Mutating a nanobody against a PadR transcription regulator

The target was the transcription regulator PadR N-terminal domain-containing protein from Nocardiaceae.

Target sequence: MGSLSGSAMLDCGLLLLLAERPDHGYSLRDRLEKFGLHIHDEPGVLYRRLHVLERRGLIEHCLHRSSRGPTRKVYSATAVGMAELDNQASSLRDTFGIIRQWLIAHSDLIADDVDR

Starting nanobody, numbered sequentially along the chain: EVQLLESGGGLVQAGDSLRLSCAASGRTSSVKTMGWFRQAPGKEREFVAAITWYRDSTYYADSVKGRFTISRDNAKNTVYLQMNSLKPEDTAIYYCAAAEGYSLALFARGEYEPYWGQGTQVTVSS

Folding the sequences together gives this model.
Amino acid sequence: MGSLSGSAMLDCGLLLLLAERPDHGYSLRDRLEKFGLHIHDEPGVLYRRLHVLERRGLIEHCLHRSSRGPTRKVYSATAVGMAELDNQASSLRDTFGIIRQWLIAHSDLIADDVDR
Amino acid sequence: EVQLLESGGGLVQAGDSLRLSCAASGRTSSVKTMGWFRQAPGKEREFVAAITWYRDSTYYADSVKGRFTISRDNAKNTVYLQMNSLKPEDTAIYYCAAAEGYSLALFARGEYEPYWGQGTQVTVSS
Repeated sequence: MGSLSGSAMLDCGLLLLLAERPDHGYSLRDRLEKFGLHIHDEPGVLYRRLHVLERRGLIEHCLHRSSRGPTRKVYSATAVGMAELDNQASSLRDTFGIIRQWLIAHSDLIADDVDR
Repeated sequence: EVQLLESGGGLVQAGDSLRLSCAASGRTSSVKTMGWFRQAPGKEREFVAAITWYRDSTYYADSVKGRFTISRDNAKNTVYLQMNSLKPEDTAIYYCAAAEGYSLALFARGEYEPYWGQGTQVTVSS
């Protein structure tokens, strides 16, 4: 992507998905994959990004007790996180504009219309 | 847990107005979207209106758009449904619902598992 790094894309995806619905890390991995944001074979990457987002005050967690298995952190977007979502949408719109212009320029480069 | 208490239902005549209230209590900091569904006798429960805490954005069913207005007060834990130009077909039990996510679309489609109120009867006579 134009101005976004791989971790920045992951952070954007996480914040958006948690704004839609609070969730825990295991389920978030599946939702990210379906969104097209892949967390390849490094097992701690997701939780490291969640920690970063939480330190920035964009998300928060509560502990959810289960009758079977361990207590799980359930994350949700904060009000600060929702304001950051607006900033992310603006940045992504700008990046999309650059991509669109590149594709137009590439199309023009390969056009065979000699009258121009 | 979140508890929802509806009020403001009653019997009115066609063309009248009525205002429903829904107050949330309990673990209210988790609530991000609230709204109203209704169920007429012999019909499925249907979406009416919702407001989300993100920019106070609102969404309405087509059957009530322009007649009903959803709002929330400064306390952020109470929502209101102003129902104007009421028709006999608006007769139903009105249920308040609250969800922990910000999406109006998921709320309206019933894709959240929201907290539900007990319902308040609205009856519009011709």

All structures and outcomes here were computed, and none was confirmed by experiment.

1. The first variant combined Gly101Ala and Leu106Ile in the binder's CDR3. Gly101 had lightly touched target Ala19, Glu20 and Pro22, while Leu106 had grazed target Glu20 and Arg21. The result was a predicted loss, so the starting design stayed. The variant could not be placed reliably on the target, and the effects of the two mutations could not be separated.

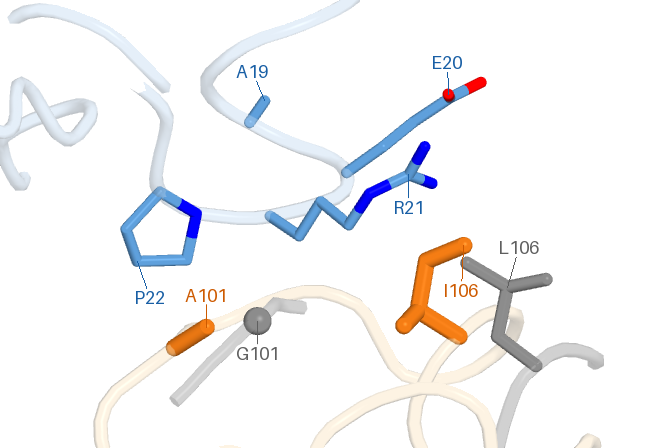
Gly101Ala and Leu106Ile near target Ala19 to Pro22, with old side chains gray, new ones orange and target residues blue. Throughout, dashed lines are the polar contacts of just the one model drawn; the discussion ignores those that don't recur across predictions.

2. Ser29Phe and Ser30Gly replaced two CDR1 serines, neither of which had a consistent contact with the target. Predicted affinity rose sharply, and this became the best design so far. Phe29 lay against target strand residues Glu60, His61, Cys62 and Ser76, and Gly30 brushed target Pro22 and Ser76. Binder Tyr54 added contact with target Ala83, and binder Tyr102 now met target Ala77 and hydrogen-bonded to its backbone, although binder Glu111 lost a backbone hydrogen bond to target Arg21. The new ring probably covered strand surface beyond a serine's reach, perhaps helped by glycine's flexibility, but the gain belonged to the pair.

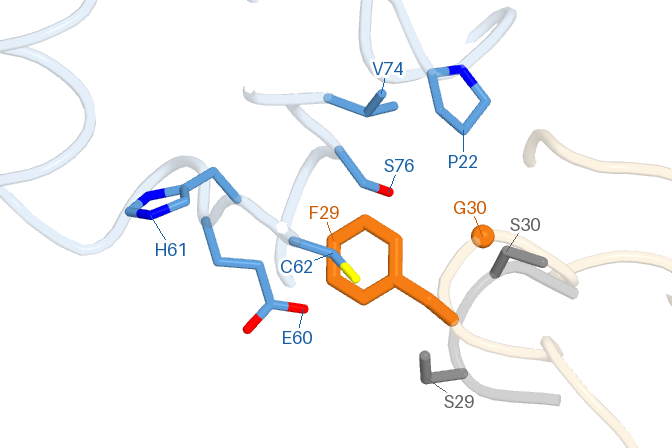
Ser29Phe and Ser30Gly with target Pro22, Glu60, His61, Cys62, Val74 and Ser76.

3. Tyr54Pro changed a CDR2 residue that had rested on target helix residues Met82, Ala83 and Asp86 and hydrogen-bonded to Asp86. The variant was predicted to bind far worse than the best design so far and was dropped. No dependable pose emerged. Proline lacks both the aromatic ring and the hydroxyl behind those contacts, and its restricted backbone may also have distorted the loop.

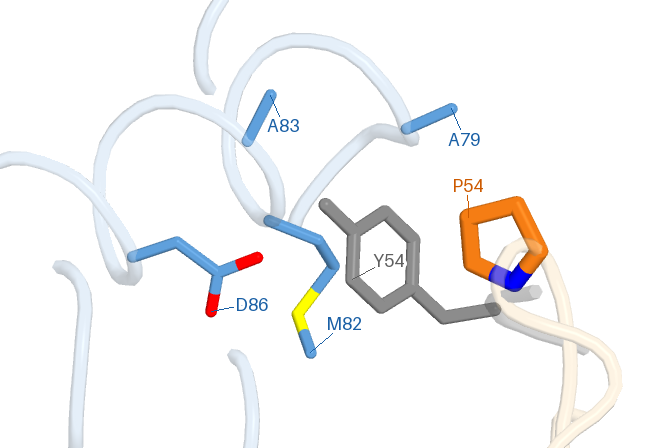
Tyr54Pro with target Ala79, Met82, Ala83 and Asp86.

4. Gly30Ala added a methyl group where the binder had just reached target Pro22 and Ser76. It was expected to reduce affinity, and glycine was kept. Ala30 held no consistent contact, and neighboring Phe29 came away from target Glu60, His61 and Cys62. Glycine allows backbone angles that other residues resist, so it may have served mainly to position the ring next door.

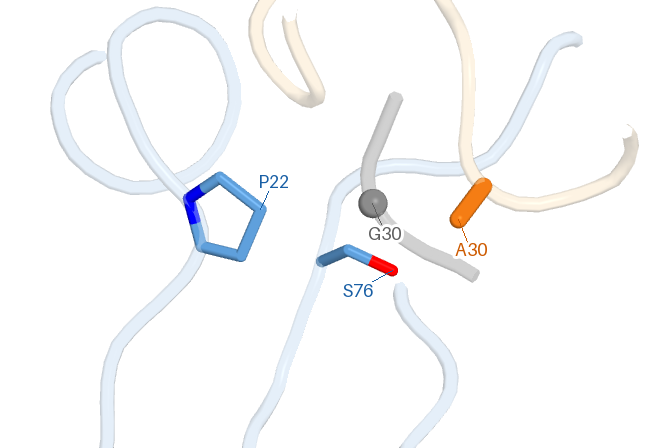
Gly30Ala with target Pro22 and Ser76.

5. Tyr112Leu exchanged a CDR3 tyrosine that had hydrogen-bonded to the backbone of target Glu20. Predicted affinity fell, and the tyrosine stayed. Leu112 leaned on target Arg21, binder Ser103 met target Glu20, and binder Glu111 regained its backbone bond to Arg21. These contacts apparently did not make up for losing the tyrosine's hydrogen bond and the packing of binder Phe29 against target Glu60, His61 and Cys62.

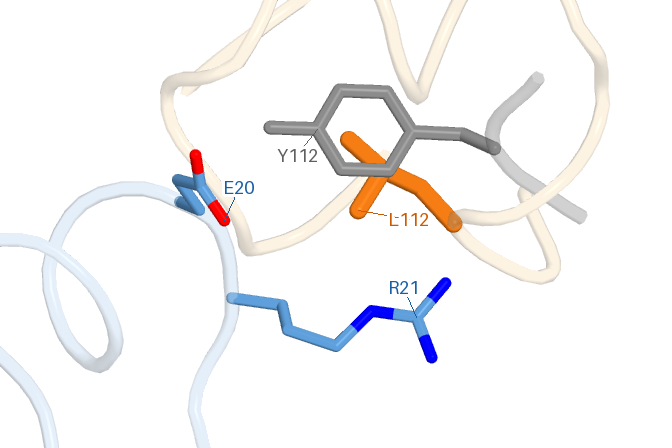
Tyr112Leu with target Glu20 and Arg21.

6. Arg55Trp altered the CDR2 residue that had formed a salt bridge with target Asp86. A large predicted loss followed, and arginine was retained. The variant's placement was uncertain, but a bulky neutral ring cannot supply the positive charge that probably helped hold this loop against the target helix.

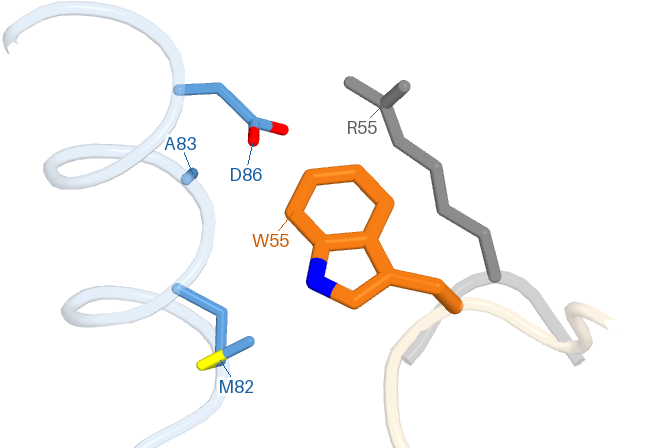
Arg55Trp with target Met82, Ala83 and Asp86.

7. Tyr102Trp enlarged a CDR3 ring that had nestled against target Ala19, Ala77 and Met82. The tyrosine had also made a backbone-to-backbone hydrogen bond with Ala19 and bonded to the backbone of Ala77. The mutation was predicted to destabilize the complex and was not kept. Tryptophan additionally reached target Thr78 and Ala79, and binder Glu111 recovered its bond to target Arg21. However, the Ala19 bond disappeared and binder Phe29 left target Glu60, His61 and Cys62, suggesting that the larger ring shifted the binder.

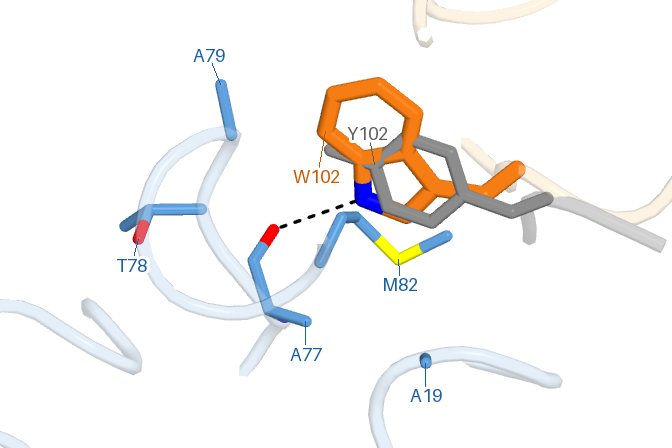
Tyr102Trp with target Ala19, Ala77, Thr78, Ala79 and Met82.

8. Gly101Ile put a branched side chain where CDR3 had skimmed target Ala19, Glu20, Arg21 and Pro22. Predicted affinity fell steeply, leaving the best design so far unchanged. There was no trustworthy pose to inspect, though the loop may have passed too close to the target to fit a side chain here.

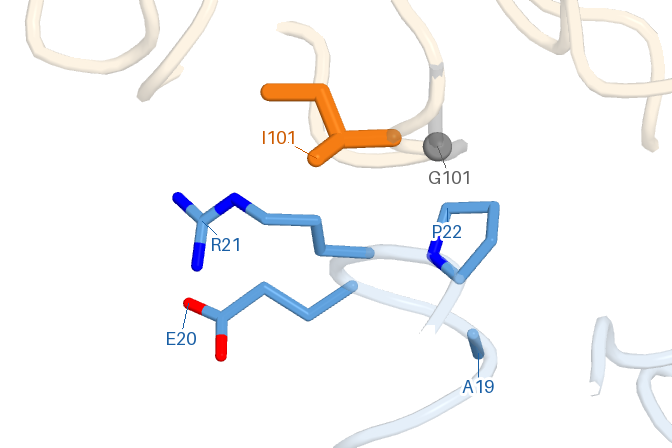
Gly101Ile with target Ala19, Glu20, Arg21 and Pro22.

9. Glu100Gln swapped an acid for an amide at a CDR3 position that had lain against target Pro22. The variant was predicted to bind better and became the best design so far. Gln100 kept the proline contact, while binder Phe29 extended its packing to target Val74. A neutral side chain of the same shape is plausibly cheaper to shield from water against proline, and it may have eased repulsion from target Glu20.

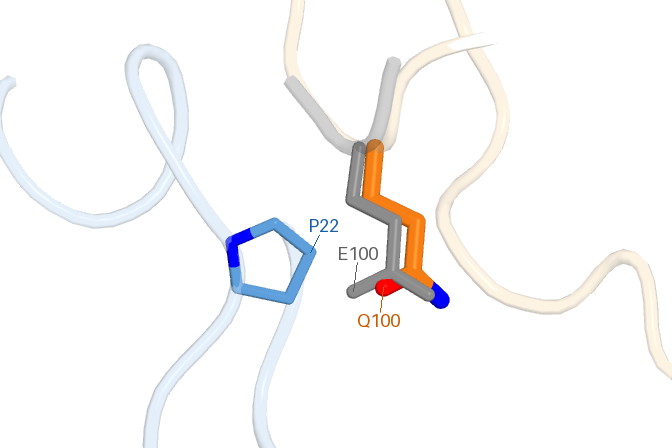
Glu100Gln with target Pro22.

10. Gly101Met introduced a long, flexible side chain at the glycine bordering target Ala19 to Pro22. It was expected to reduce affinity greatly and was discarded. As with isoleucine, no clear binding arrangement was found, which pointed to added bulk as a likelier cause than branching.

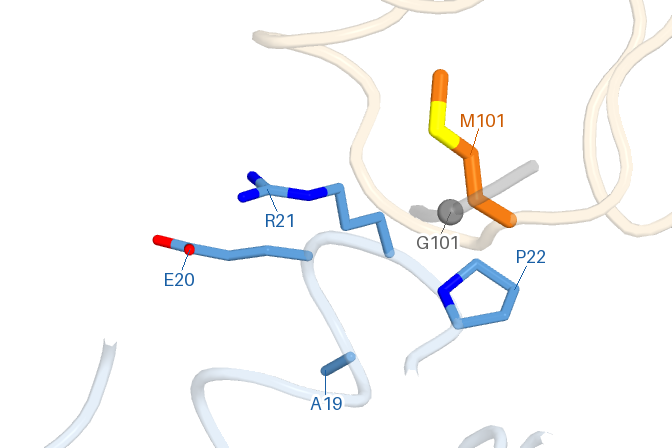
Gly101Met with target Ala19 to Pro22.

11. Tyr112Ile replaced the tyrosine bonded to the backbone of target Glu20. This gave a predicted loss against the best design so far and was not carried forward. Ile112 only grazed Glu20. Neither leucine nor isoleucine has a side chain that can form a hydrogen bond, a likely common cause for both results.

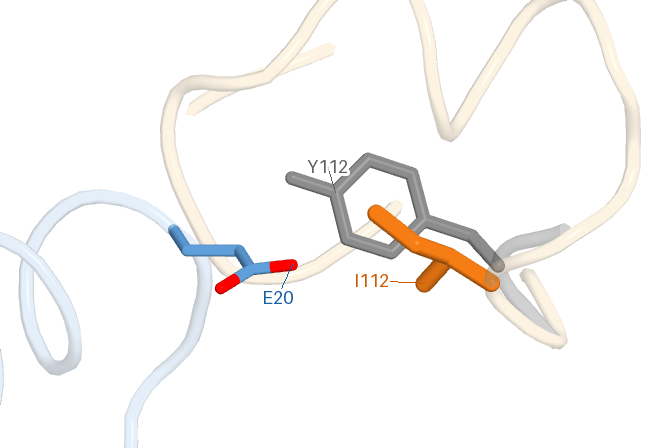
Tyr112Ile with target Glu20.

12. Gly101Pro placed a cyclic residue where glycine had made glancing contact with target Ala19 to Pro22. It was predicted to destabilize the complex severely, so glycine remained. The binder had no reliable position on the target. Proline adds bulk and restricts the backbone, and either could have disturbed the bonds made by adjacent binder Tyr102.

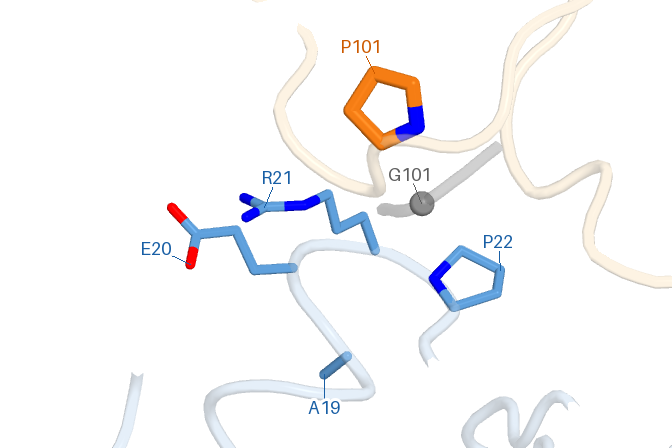
Gly101Pro with target Ala19 to Pro22.

13. Phe29Asn and Gly30Thr were made together in CDR1. Phe29 had covered target Glu60 to Cys62 and Val74 to Ser76, with Gly30 lightly touching target Pro22 and Ser76. The pair was predicted to bind far worse and was set aside. Its contacts could not be established. Small, polar asparagine probably could not replace the ring, and threonine may have constrained the loop, but their shares were unresolved.

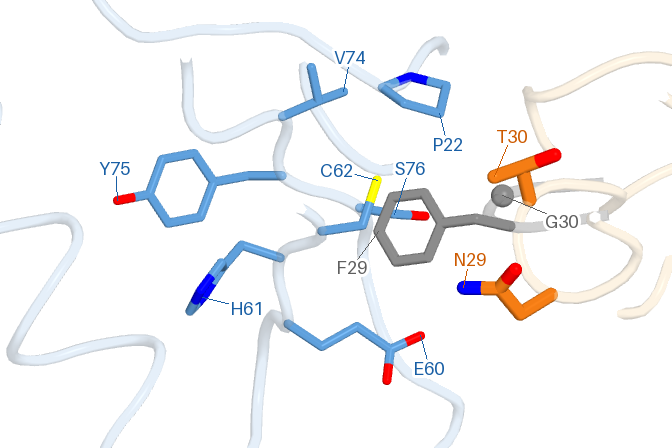
Phe29Asn and Gly30Thr with target Pro22, Glu60 to Cys62 and Val74 to Ser76.

14. Gly30Tyr set an aromatic ring at the CDR1 position that had brushed target Pro22 and Ser76. The predicted loss was large, and glycine stayed. No convincing pose was obtained. Together with the milder result for alanine, this suggested a tight turn with little room for a side chain.

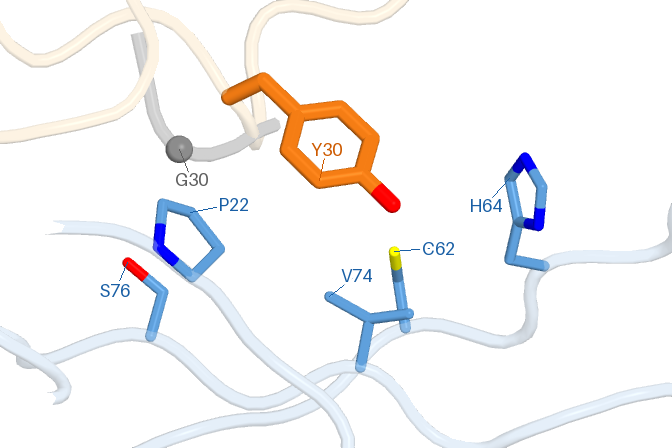
Gly30Tyr with target Pro22, Cys62, His64, Val74 and Ser76.

15. Gln100Val and Gly101Ser changed adjacent CDR3 residues, the first resting on target Pro22 and the second skimming target Ala19 to Pro22. Predicted affinity fell sharply, and neither was kept. The complex could not be modelled with confidence. The result matched the other replacements of Gly101, although valine may also have contributed.

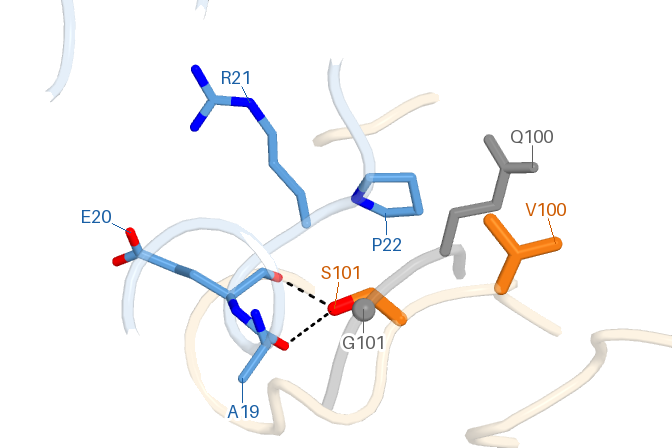
Gln100Val and Gly101Ser with target Ala19 to Pro22.

16. Arg55Val was paired with Tyr102Trp. Arg55 had made the salt bridge to target Asp86, while Tyr102 had contacted target Met82 and hydrogen-bonded to target Ala19 and Ala77. The combination was expected to reduce affinity greatly and was dropped. It yielded no dependable pose. Tyr102Trp alone had cost less in an earlier design, so removing the salt bridge probably added to the loss.

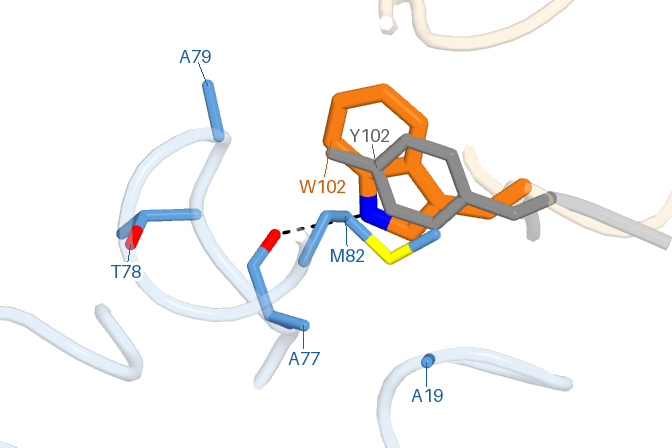
Tyr102Trp with target Ala19, Ala77 to Ala79 and Met82.

17. Gln100Asp and Tyr112Leu changed the residues that had, respectively, rested on target Pro22 and bonded to the backbone of target Glu20. The outcome was a large predicted loss, and the best design so far stood. Asp100 still met Pro22, and the changes seen with Leu112 in variant 5 recurred, including the partial withdrawal of binder Phe29. The deeper loss this time was consistent with a penalty for negative charge at position 100.

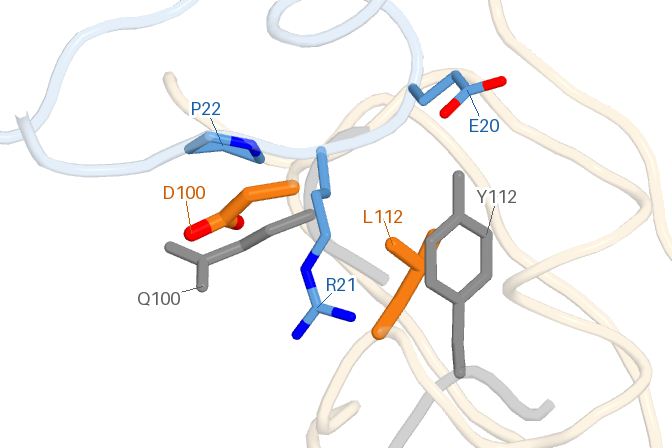
Gln100Asp and Tyr112Leu with target Glu20, Arg21 and Pro22.

18. Lys32His replaced a CDR1 lysine that had made only faint contact with target Glu60, Ser76 and Ala77. It brought a predicted gain and was kept. His32 remained in light contact with Ser76 and Ala77 and formed nothing new, so the contacts did not explain the improvement.

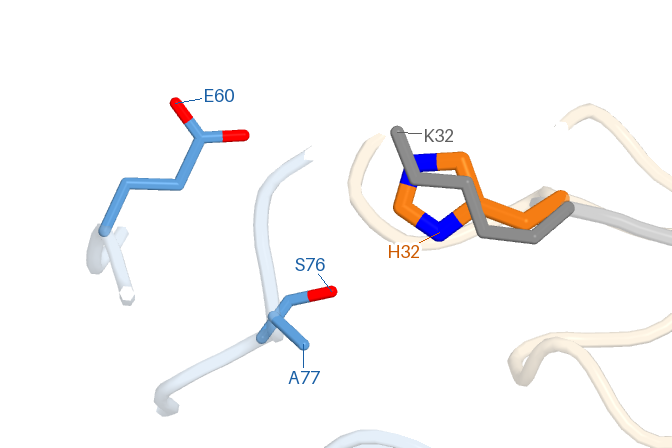
Lys32His with target Glu60, Ser76 and Ala77.

The best design overall carried Ser29Phe, Ser30Gly, Lys32His and Glu100Gln. It was predicted to bind far better than the starting nanobody, with moderate confidence in the modelled interface.

Final sequence: EVQLLESGGGLVQAGDSLRLSCAASGRTFGVHTMGWFRQAPGKEREFVAAITWYRDSTYYADSVKGRFTISRDNAKNTVYLQMNSLKPEDTAIYYCAAAQGYSLALFARGEYEPYWGQGTQVTVSS

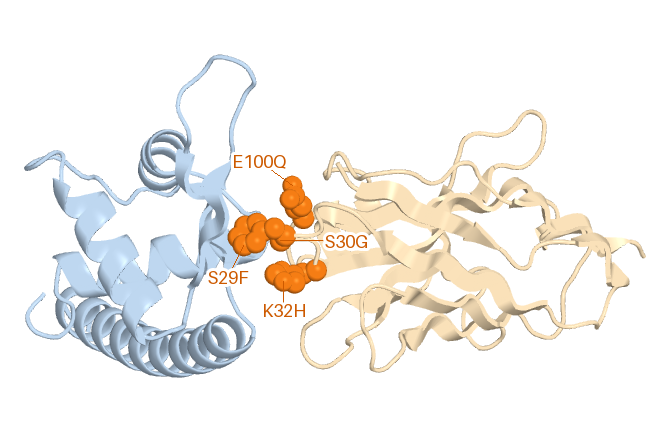
The final complex, with the target pale blue, the binder pale orange and side chains that differ from the start as orange spheres.

Against this target, the predictions favored an aromatic ring at binder position 29 to cover the target strands around Glu60 to Cys62, Val74 and Ser76, with glycine beside it at 30 and histidine over lysine at 32. At the target helix, they favored binder Tyr54 for packing and hydrogen bonding, and a positive Arg55 opposite target Asp86. Around target Ala19 to Pro22, the preferred binder had a neutral Gln100, glycine at 101, Leu106 against target Glu20, and tyrosines at 102 and 112 bonding to the target backbone. The predictions argued against side chains at binder positions 30 and 101, negative charge at 100, proline at 54, a neutral residue at 55, a larger ring at 102 and aliphatic residues at 112, even where such changes added local contacts.